Interviewer: What surface does this nanobody cover on its target, a polymerase nucleotidyl transferase domain-containing protein?

The target sequence is: METTDRIYSARAAYAALLESSLKRVVTVLSGLEGIKRISLVGSYARGRADLFTDLDILVVMDTDLSFIDRLRMLYPLLALPVDLDLLCYTPGELERMQDRPFIKHLRREEVVLYETSTS

The starting binder is: QVQLVESGGGLVRPGGSLRLSCAASGSISSFFYMGWYRQAPGKQRELVARINIFGATNYADSVKGRFTISRDNAKNAVYLQMNSLKPEDTAVYYCNAQEGLFEPVNYWGQGTQVTVSS

A model of the two together, with the target as the first chain:
Amino acid sequence: METTDRIYSARAAYAALLESSLKRVVTVLSGLEGIKRISLVGSYARGRADLFTDLDILVVMDTDLSFIDRLRMLYPLLALPVDLDLLCYTPGELERMQDRPFIKHLRREEVVLYETSTS
Amino acid sequence: QVQLVESGGGLVRPGGSLRLSCAASGSISSFFYMGWYRQAPGKQRELVARINIFGATNYADSVKGRFTISRDNAKNAVYLQMNSLKPEDTAVYYCNAQEGLFEPVNYWGQGTQVTVSS
């Protein structure tokens, strides 16, 4: 009884932390030049949360930066109290890789949080 | 705590349009999702459209391109514009408000009947 109540309270507190962190991610990243879409992916995208789950975020943006340099630019913008995994692709990269199993899996689980009206 | 009241349902011919409105008794600006679900007799309630606090929308494949959801935080209202209606769209339509994303609490309206009759 008490142990179950503490697990539910910890889940609720962590869920609030994840939500505030998610709001910060979208607020900060949606202000960047070239942003096309910001999505939640992974287990949280399907509404299954447990303690210590990472935030898995897909960023789609127009950029000439390399894959690694995009992450070097994006990660420092986000000081979060939860673990964050970022993936950042251009629209063209996603189109070219649309048949790859990893990309198909990513798109199947994708919950779009922010999207501009133009691609 | 929040009360949701739907309006705008009715009888319409195939190809016609209806605009559903959902009025909330309080501020909707902090609800992560506002949306519309529908339930036809003998079927499970299904998502039709939802809009999050950032304005991103999600539609069921069967209504994409025909239905448009919008949100007016100043009026504490959410709307569903339904164009090119088909008999398959016949259902009770429910307004939904979701507080939170990771441990959500859902609030529901009483529903409004939409009937598309040929």

Designer: It covers a largely hydrophobic patch where a target helix bearing Ala15, Leu18, Glu19, Leu22, Lys23 and Val26 meets strand residues Leu40 and Val111 to Tyr114. Numbering is sequential along each chain. All structures and binding changes here are computed, not measured. We compare each mutant with the parent, the best design so far.

Interviewer: The first mutant has I53Y and F102R. Binder Ile53, in CDR2, rests on target Lys23; Phe102, in CDR3, sits among Ala15, Leu18, Glu19, Leu22, Leu40, Tyr44 and Leu55. Is binding diminished?

Designer: Yes, predicted binding is greatly diminished, with no reliable placement. Burying a charge in that greasy pocket is probably costly, though either substitution could be responsible.

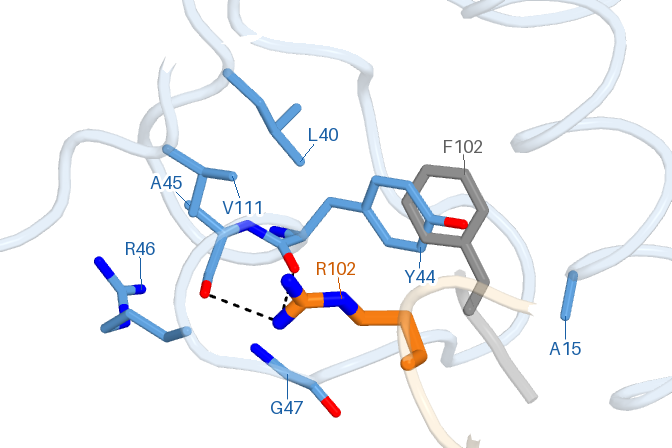
F102R near target Ala15, Leu40 and Tyr44, with the old side chain gray, the new one orange and target residues blue. Only one of the repeated predictions is pictured each time, with dashes for its possible hydrogen bonds; the text goes by what most predictions agree on, which may be fewer bonds.

Interviewer: Binder Phe32, in CDR1, contacts target Leu22 and Leu113, while Gly100 grazes Glu19. Would F32L with G100E be a step backward?

Designer: Yes, predicted binding worsens sharply, and the docking is uncertain. Leucine offers less surface, and the glutamate may repel target Glu19.

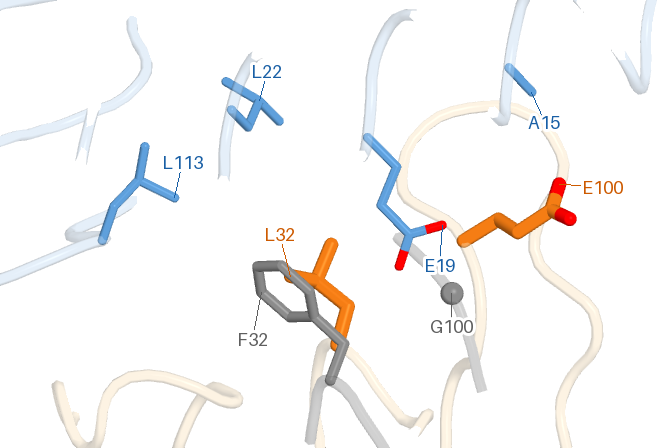
F32L and G100E near target Glu19, Leu22 and Leu113.

Interviewer: Binder Tyr33 only brushes target Val111. Would you keep Y33F or drop it?

Designer: Either way; predicted binding hardly shifts, so the parent stays. Phenylalanine brushes Val111 too, suggesting the hydroxyl contributes little.

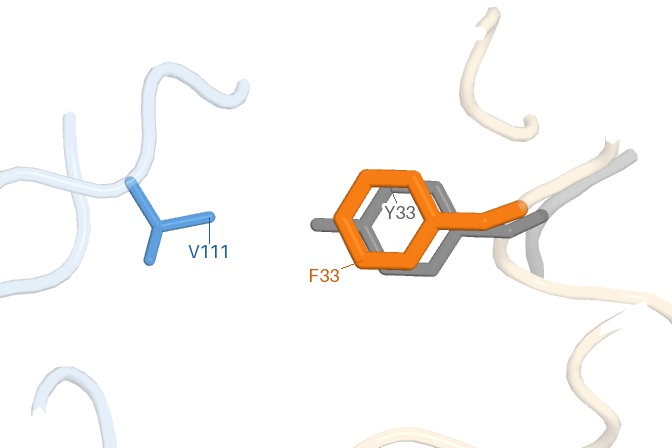
Y33F beside target Val111.

Interviewer: Now Y33W at that position, plus A56P, where the binder's alanine lies against target Val112 and Leu113. Does binding survive intact?

Designer: No, it is predicted to weaken. Tryptophan packs against Val111 and proline adds Tyr114, but binder Asn52 loses its hydrogen bond to the target's Leu113 backbone. Proline may distort CDR2.

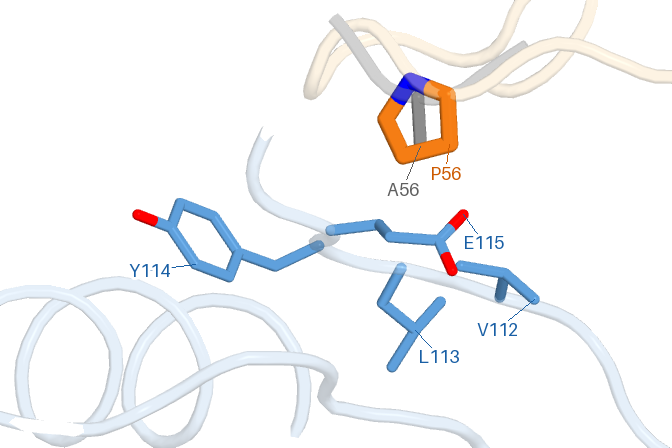
A56P beside target Val112, Leu113 and Tyr114.

Interviewer: Binder Arg50 has no lasting target contact, and Ile53 leans on Lys23. After R50L and I53V, does the binder attach better?

Designer: No, about as before in the prediction. Leu50 also makes no lasting contact, the shorter Val53 only skims Lys23, and binder Ala56 loses Val112. Those contacts appear peripheral.

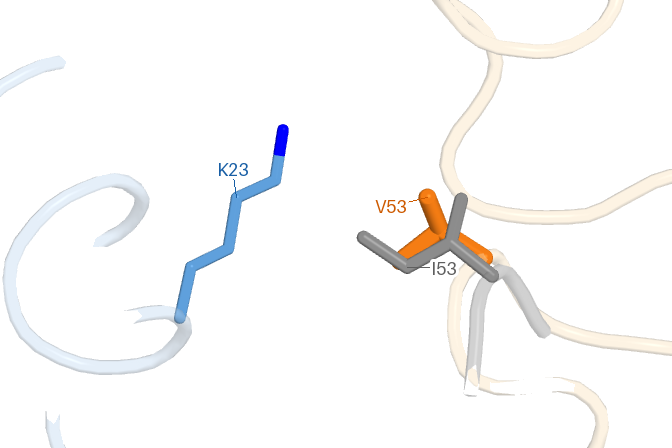
I53V beside target Lys23.

Interviewer: Binder Phe102 fills its pocket, while Glu103 forms a salt bridge with target Arg11 and touches Ala15. Is F102V with E103W bad news?

Designer: Yes, very bad news for predicted binding, and no dependable complex emerges. Losing both the ring and the charge pair may be too much.

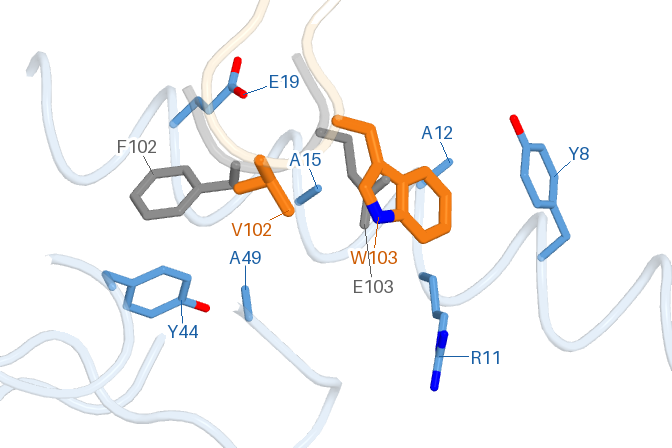
F102V and E103W near target Arg11, Ala15 and Tyr44.

Interviewer: Binder Asn52 hydrogen-bonds to the target's Leu113 backbone. Is binding diminished by N52R?

Designer: Yes, severely in the prediction, which finds no convincing pose. Asparagine's short amide suits an exposed strand edge, and arginine is probably too long to replace it.

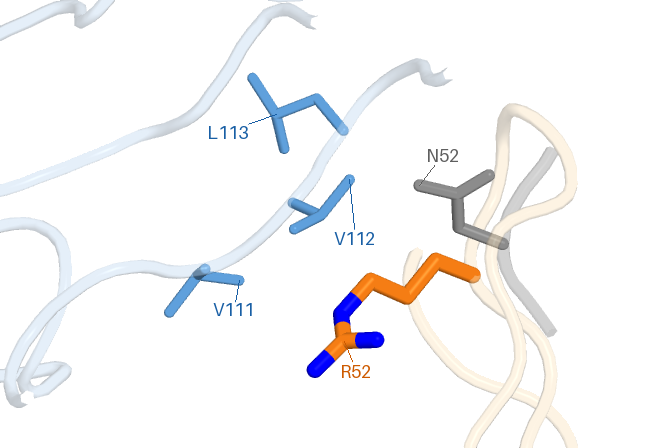
N52R beside target Val111, Val112 and Leu113.

Interviewer: Take R50K, at that noncontacting position, and L101F, where the binder's backbone hydrogen-bonds to target Glu19. A step backward?

Designer: No, a predicted step forward, and this mutant becomes the parent. Phe101 keeps the bond and adds packing against target Leu22, Leu40 and Val111. Lys50 stays off the interface, so the ring is the likelier cause, although neither is tested alone.

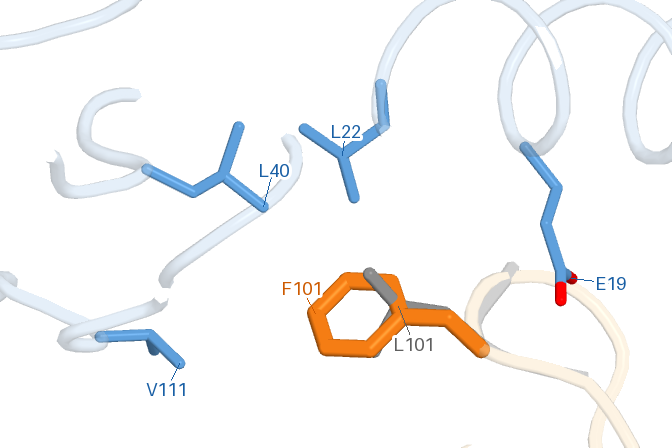
L101F among target Glu19, Leu22, Leu40 and Val111.

Interviewer: Binder Ala56 now only grazes target Val112, Leu113 and Tyr114; Phe102 contacts Leu18, Glu19, Leu22, Leu40 and Tyr44. Keep or drop A56V with F102L?

Designer: Drop it; predicted binding suffers badly, and the placement is unreliable. I suspect leucine cannot fill the pocket as a flat ring does.

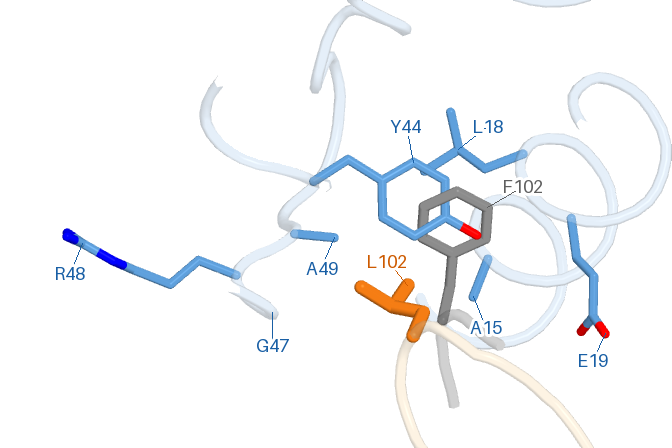
F102L near target Leu18, Glu19 and Tyr44.

Interviewer: Binder Phe54 lies on target Lys23 and Val26. Does binding survive F54W intact?

Designer: Yes, and it is predicted to improve, giving a new parent. Tryptophan keeps both contacts and reaches Leu113, though binder Phe101 loses Leu22. The larger ring plausibly bridges helix and strand.

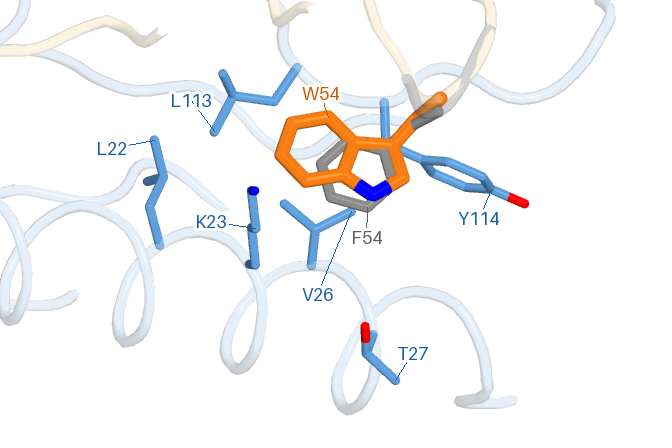
F54W near target Lys23, Val26 and Leu113.

Interviewer: Binder Phe32 sits on target Leu22 and Leu113, with Tyr33 just reaching Val111. After F32Y and Y33V, does it attach better?

Designer: No, it is modelled to attach much less well. Tyr32 only skims Leu113, Val33 loses its contact, and binder Ile53 leaves Lys23. Binder Asn52 gains a bond to the Val112 backbone and Phe101 regains Leu22, yet weaker CDR1 packing seems to outweigh both.

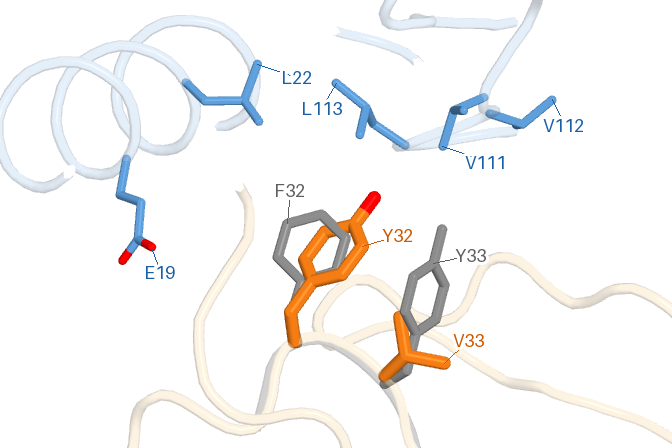
F32Y and Y33V near target Leu22, Val111 and Leu113.

Interviewer: Binder Phe101 bonds to target Glu19 through its backbone and covers Leu40 and Val111. Is F101G bad news?

Designer: Yes, very bad in the prediction, leaving no trustworthy pose. Glycine removes the hydrophobic side chain and may also loosen the loop.

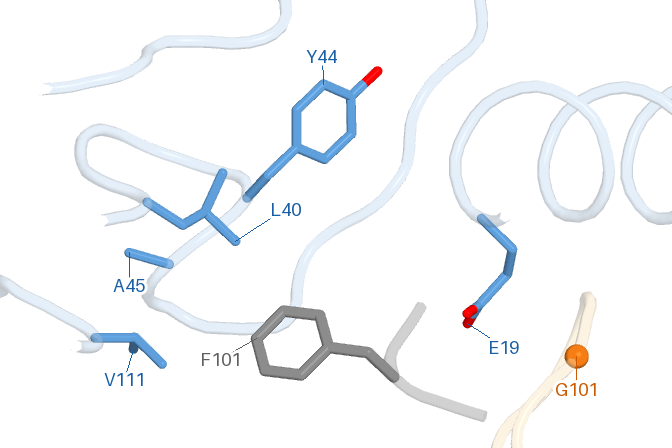
F101G, laid onto the parent's pose, near target Glu19, Leu40 and Val111.

Interviewer: Binder Gly100 has only a glancing contact with target Glu19. Is binding diminished by G100Y?

Designer: No, predicted binding is about level, so the parent stands. Tyrosine packs against Glu19 and binder Phe101 regains Leu22, but Ile53 loses Lys23 and Phe102 loses Leu40. The changes may cancel.

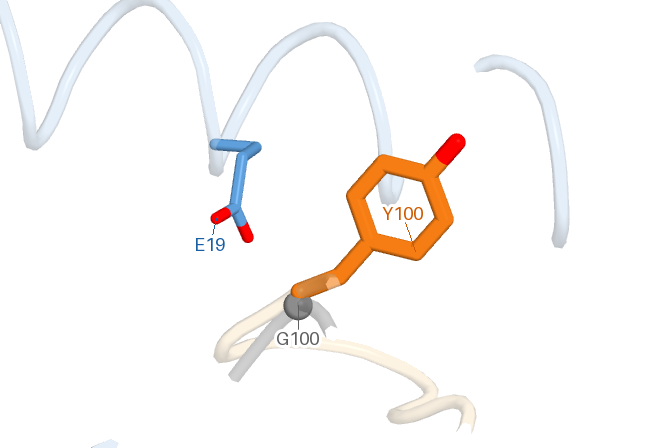
G100Y beside target Glu19.

Interviewer: Would F32W, replacing the binder's ring on target Leu22 and Leu113, be a step backward?

Designer: No, the prediction is more like standing still, and we retain phenylalanine. Tryptophan trades Leu113 for Glu19 and Lys23 while holding Leu22, apparently an even exchange.

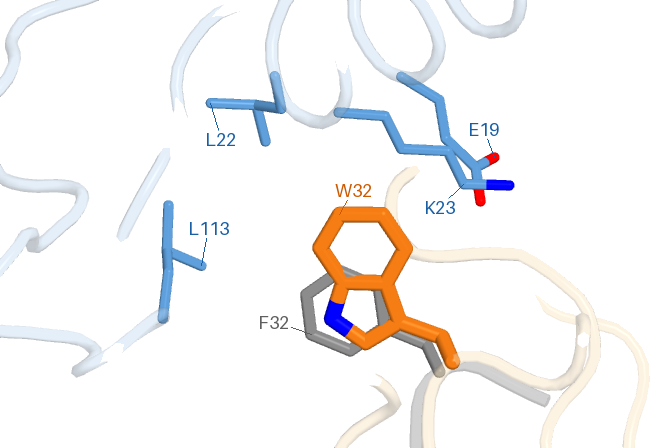
F32W among target Glu19, Leu22, Lys23 and Leu113.

Interviewer: Y33H changes the binder tyrosine at the edge of target Val111. Keep it or drop it?

Designer: Drop it; predicted binding suffers. Histidine makes no lasting contact, and binder Phe32 shifts from Leu22 and Leu113 to Glu19 and Lys23. Binder Ile53 loses Lys23, while Phe101 regains Leu22. A six-membered ring at 33 may help position its neighbor.

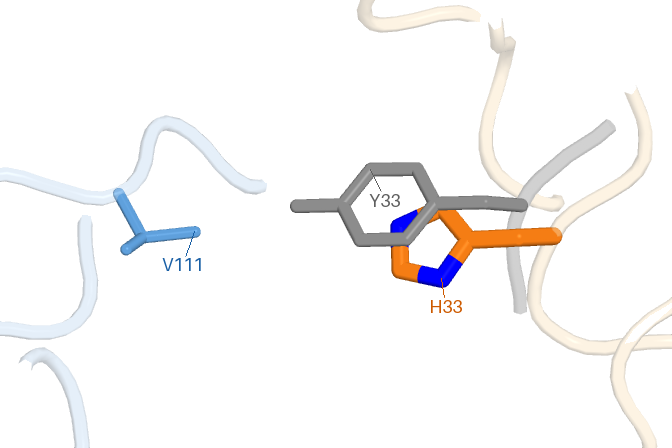
Y33H beside target Val111.

Interviewer: Binder Phe102 touches target Ala15, Leu18, Glu19, Leu22, Leu40 and Tyr44. Does binding survive F102V alone?

Designer: No, it weakens in the prediction. Valine retains only Ala15, Leu18 and Tyr44, and binder Glu103 slips off Ala15. The small side chain probably leaves the pocket underfilled.

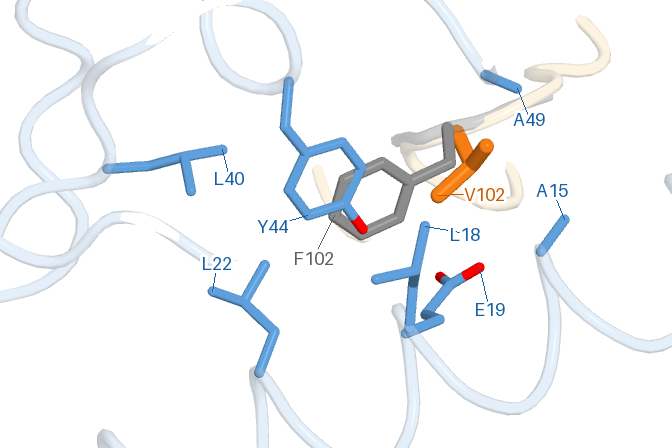
F102V near target Ala15, Leu18, Leu22, Leu40 and Tyr44.

Interviewer: In this parent, binder Ala56 contacts target Val112, and Glu103 contacts Ala15 without a salt bridge. After A56V and E103L, does it attach better?

Designer: Yes, it is predicted to attach better and becomes the parent. Val56 adds Tyr114, Leu103 adds Ala12, and binder Asn52 gains a bond to the Val112 backbone. Both substitutions extend hydrophobic coverage, so the credit cannot be divided. Valine's tolerance here also points to F102L as the trouble in their earlier pairing.

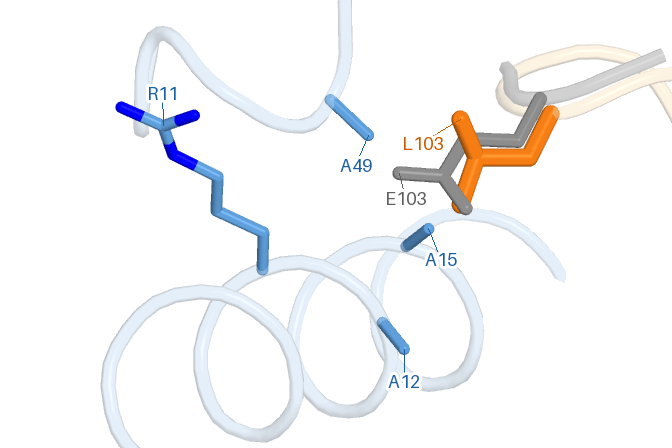
E103L near target Arg11, Ala12 and Ala15.

Interviewer: Binder Asn52 now bonds to the target backbone at Val112 and Leu113, and Trp54 covers Lys23, Val26 and Leu113. Is N52I with W54F bad news?

Designer: Yes, predicted binding falls steeply. Ile52 touches Leu113, but its side chain cannot hydrogen-bond. Binder Ile53 loses Lys23, Phe101 loses Val111 and Phe102 loses Leu40. Phe54 keeps all three partners, so the missing bonds probably matter most, though undoing F54W may contribute.

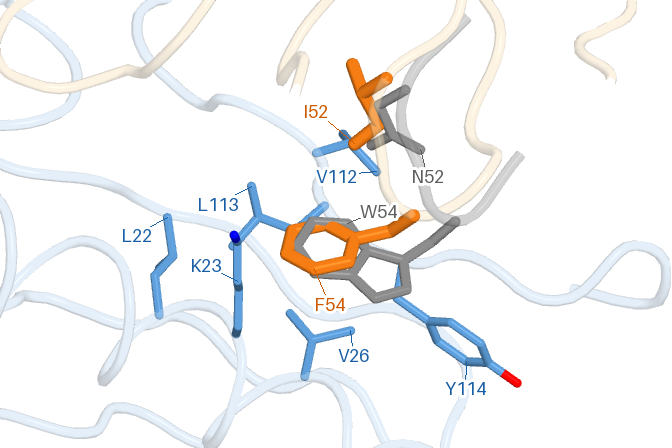
N52I and W54F near target Lys23, Val26, Val112 and Leu113.

Interviewer: Is binding diminished by F101P, replacing the binder residue that bonds to target Glu19 and rests on Leu40 and Val111?

Designer: Yes, greatly, according to the prediction. Proline keeps only Leu40 and has no backbone NH to offer Glu19, a likely cause alongside the missing ring. Binder Asn52 loses its Val112 bond. New contacts from binder Phe102 to Leu55 and Leu103 to Glu19 do not compensate.

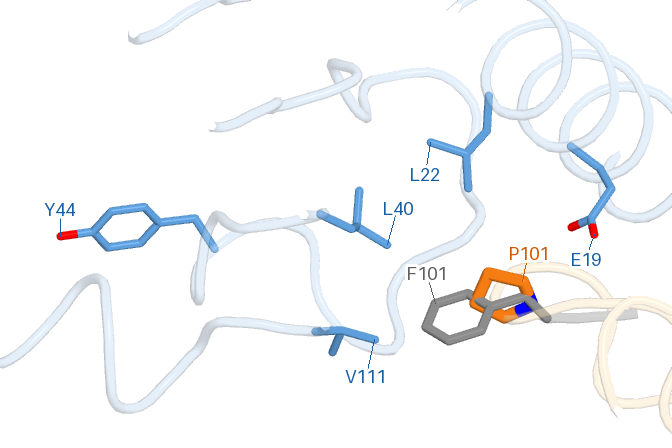
F101P near target Glu19, Leu40 and Val111.

Interviewer: Which design is best overall?

Designer: The one carrying R50K, F54W, A56V, L101F and E103L. Its predicted binding is far better than the starting binder's, and its interface is modelled with confidence.

Its sequence is: QVQLVESGGGLVRPGGSLRLSCAASGSISSFFYMGWYRQAPGKQRELVAKINIWGVTNYADSVKGRFTISRDNAKNAVYLQMNSLKPEDTAVYYCNAQEGFFLPVNYWGQGTQVTVSS

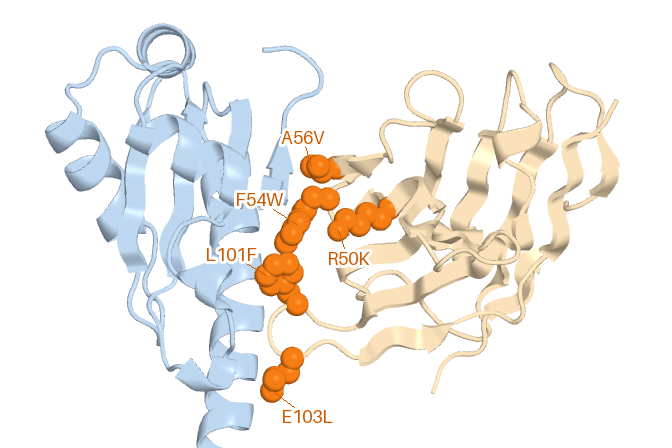
The final complex, with the target pale blue, the binder pale orange and side chains that differ from the start as orange spheres.

Interviewer: What does this target want from a binder?

Designer: The predictions favor two phenylalanines in CDR3: Phe102 among target Leu18, Glu19, Leu22 and Leu40, and Phe101 on Leu40 and Val111, with its backbone free to bond to Glu19. In CDR2 they favor Asn52 against the target's strand backbone and Trp54 spanning helix and strand. Modest hydrophobic side chains at binder positions 56 and 103 help as a pair. CDR1 does best with phenylalanine or tryptophan at 32, over target Leu22, and tyrosine or phenylalanine at 33.

Binder positions 50, 53 and 100 tolerate some change without a gain. The predictions argue against shrinking or charging residue 102, putting glycine or proline at 101, and giving up the amide at 52. Extra packing seems worthwhile chiefly when the hydrogen bonds involving backbone survive.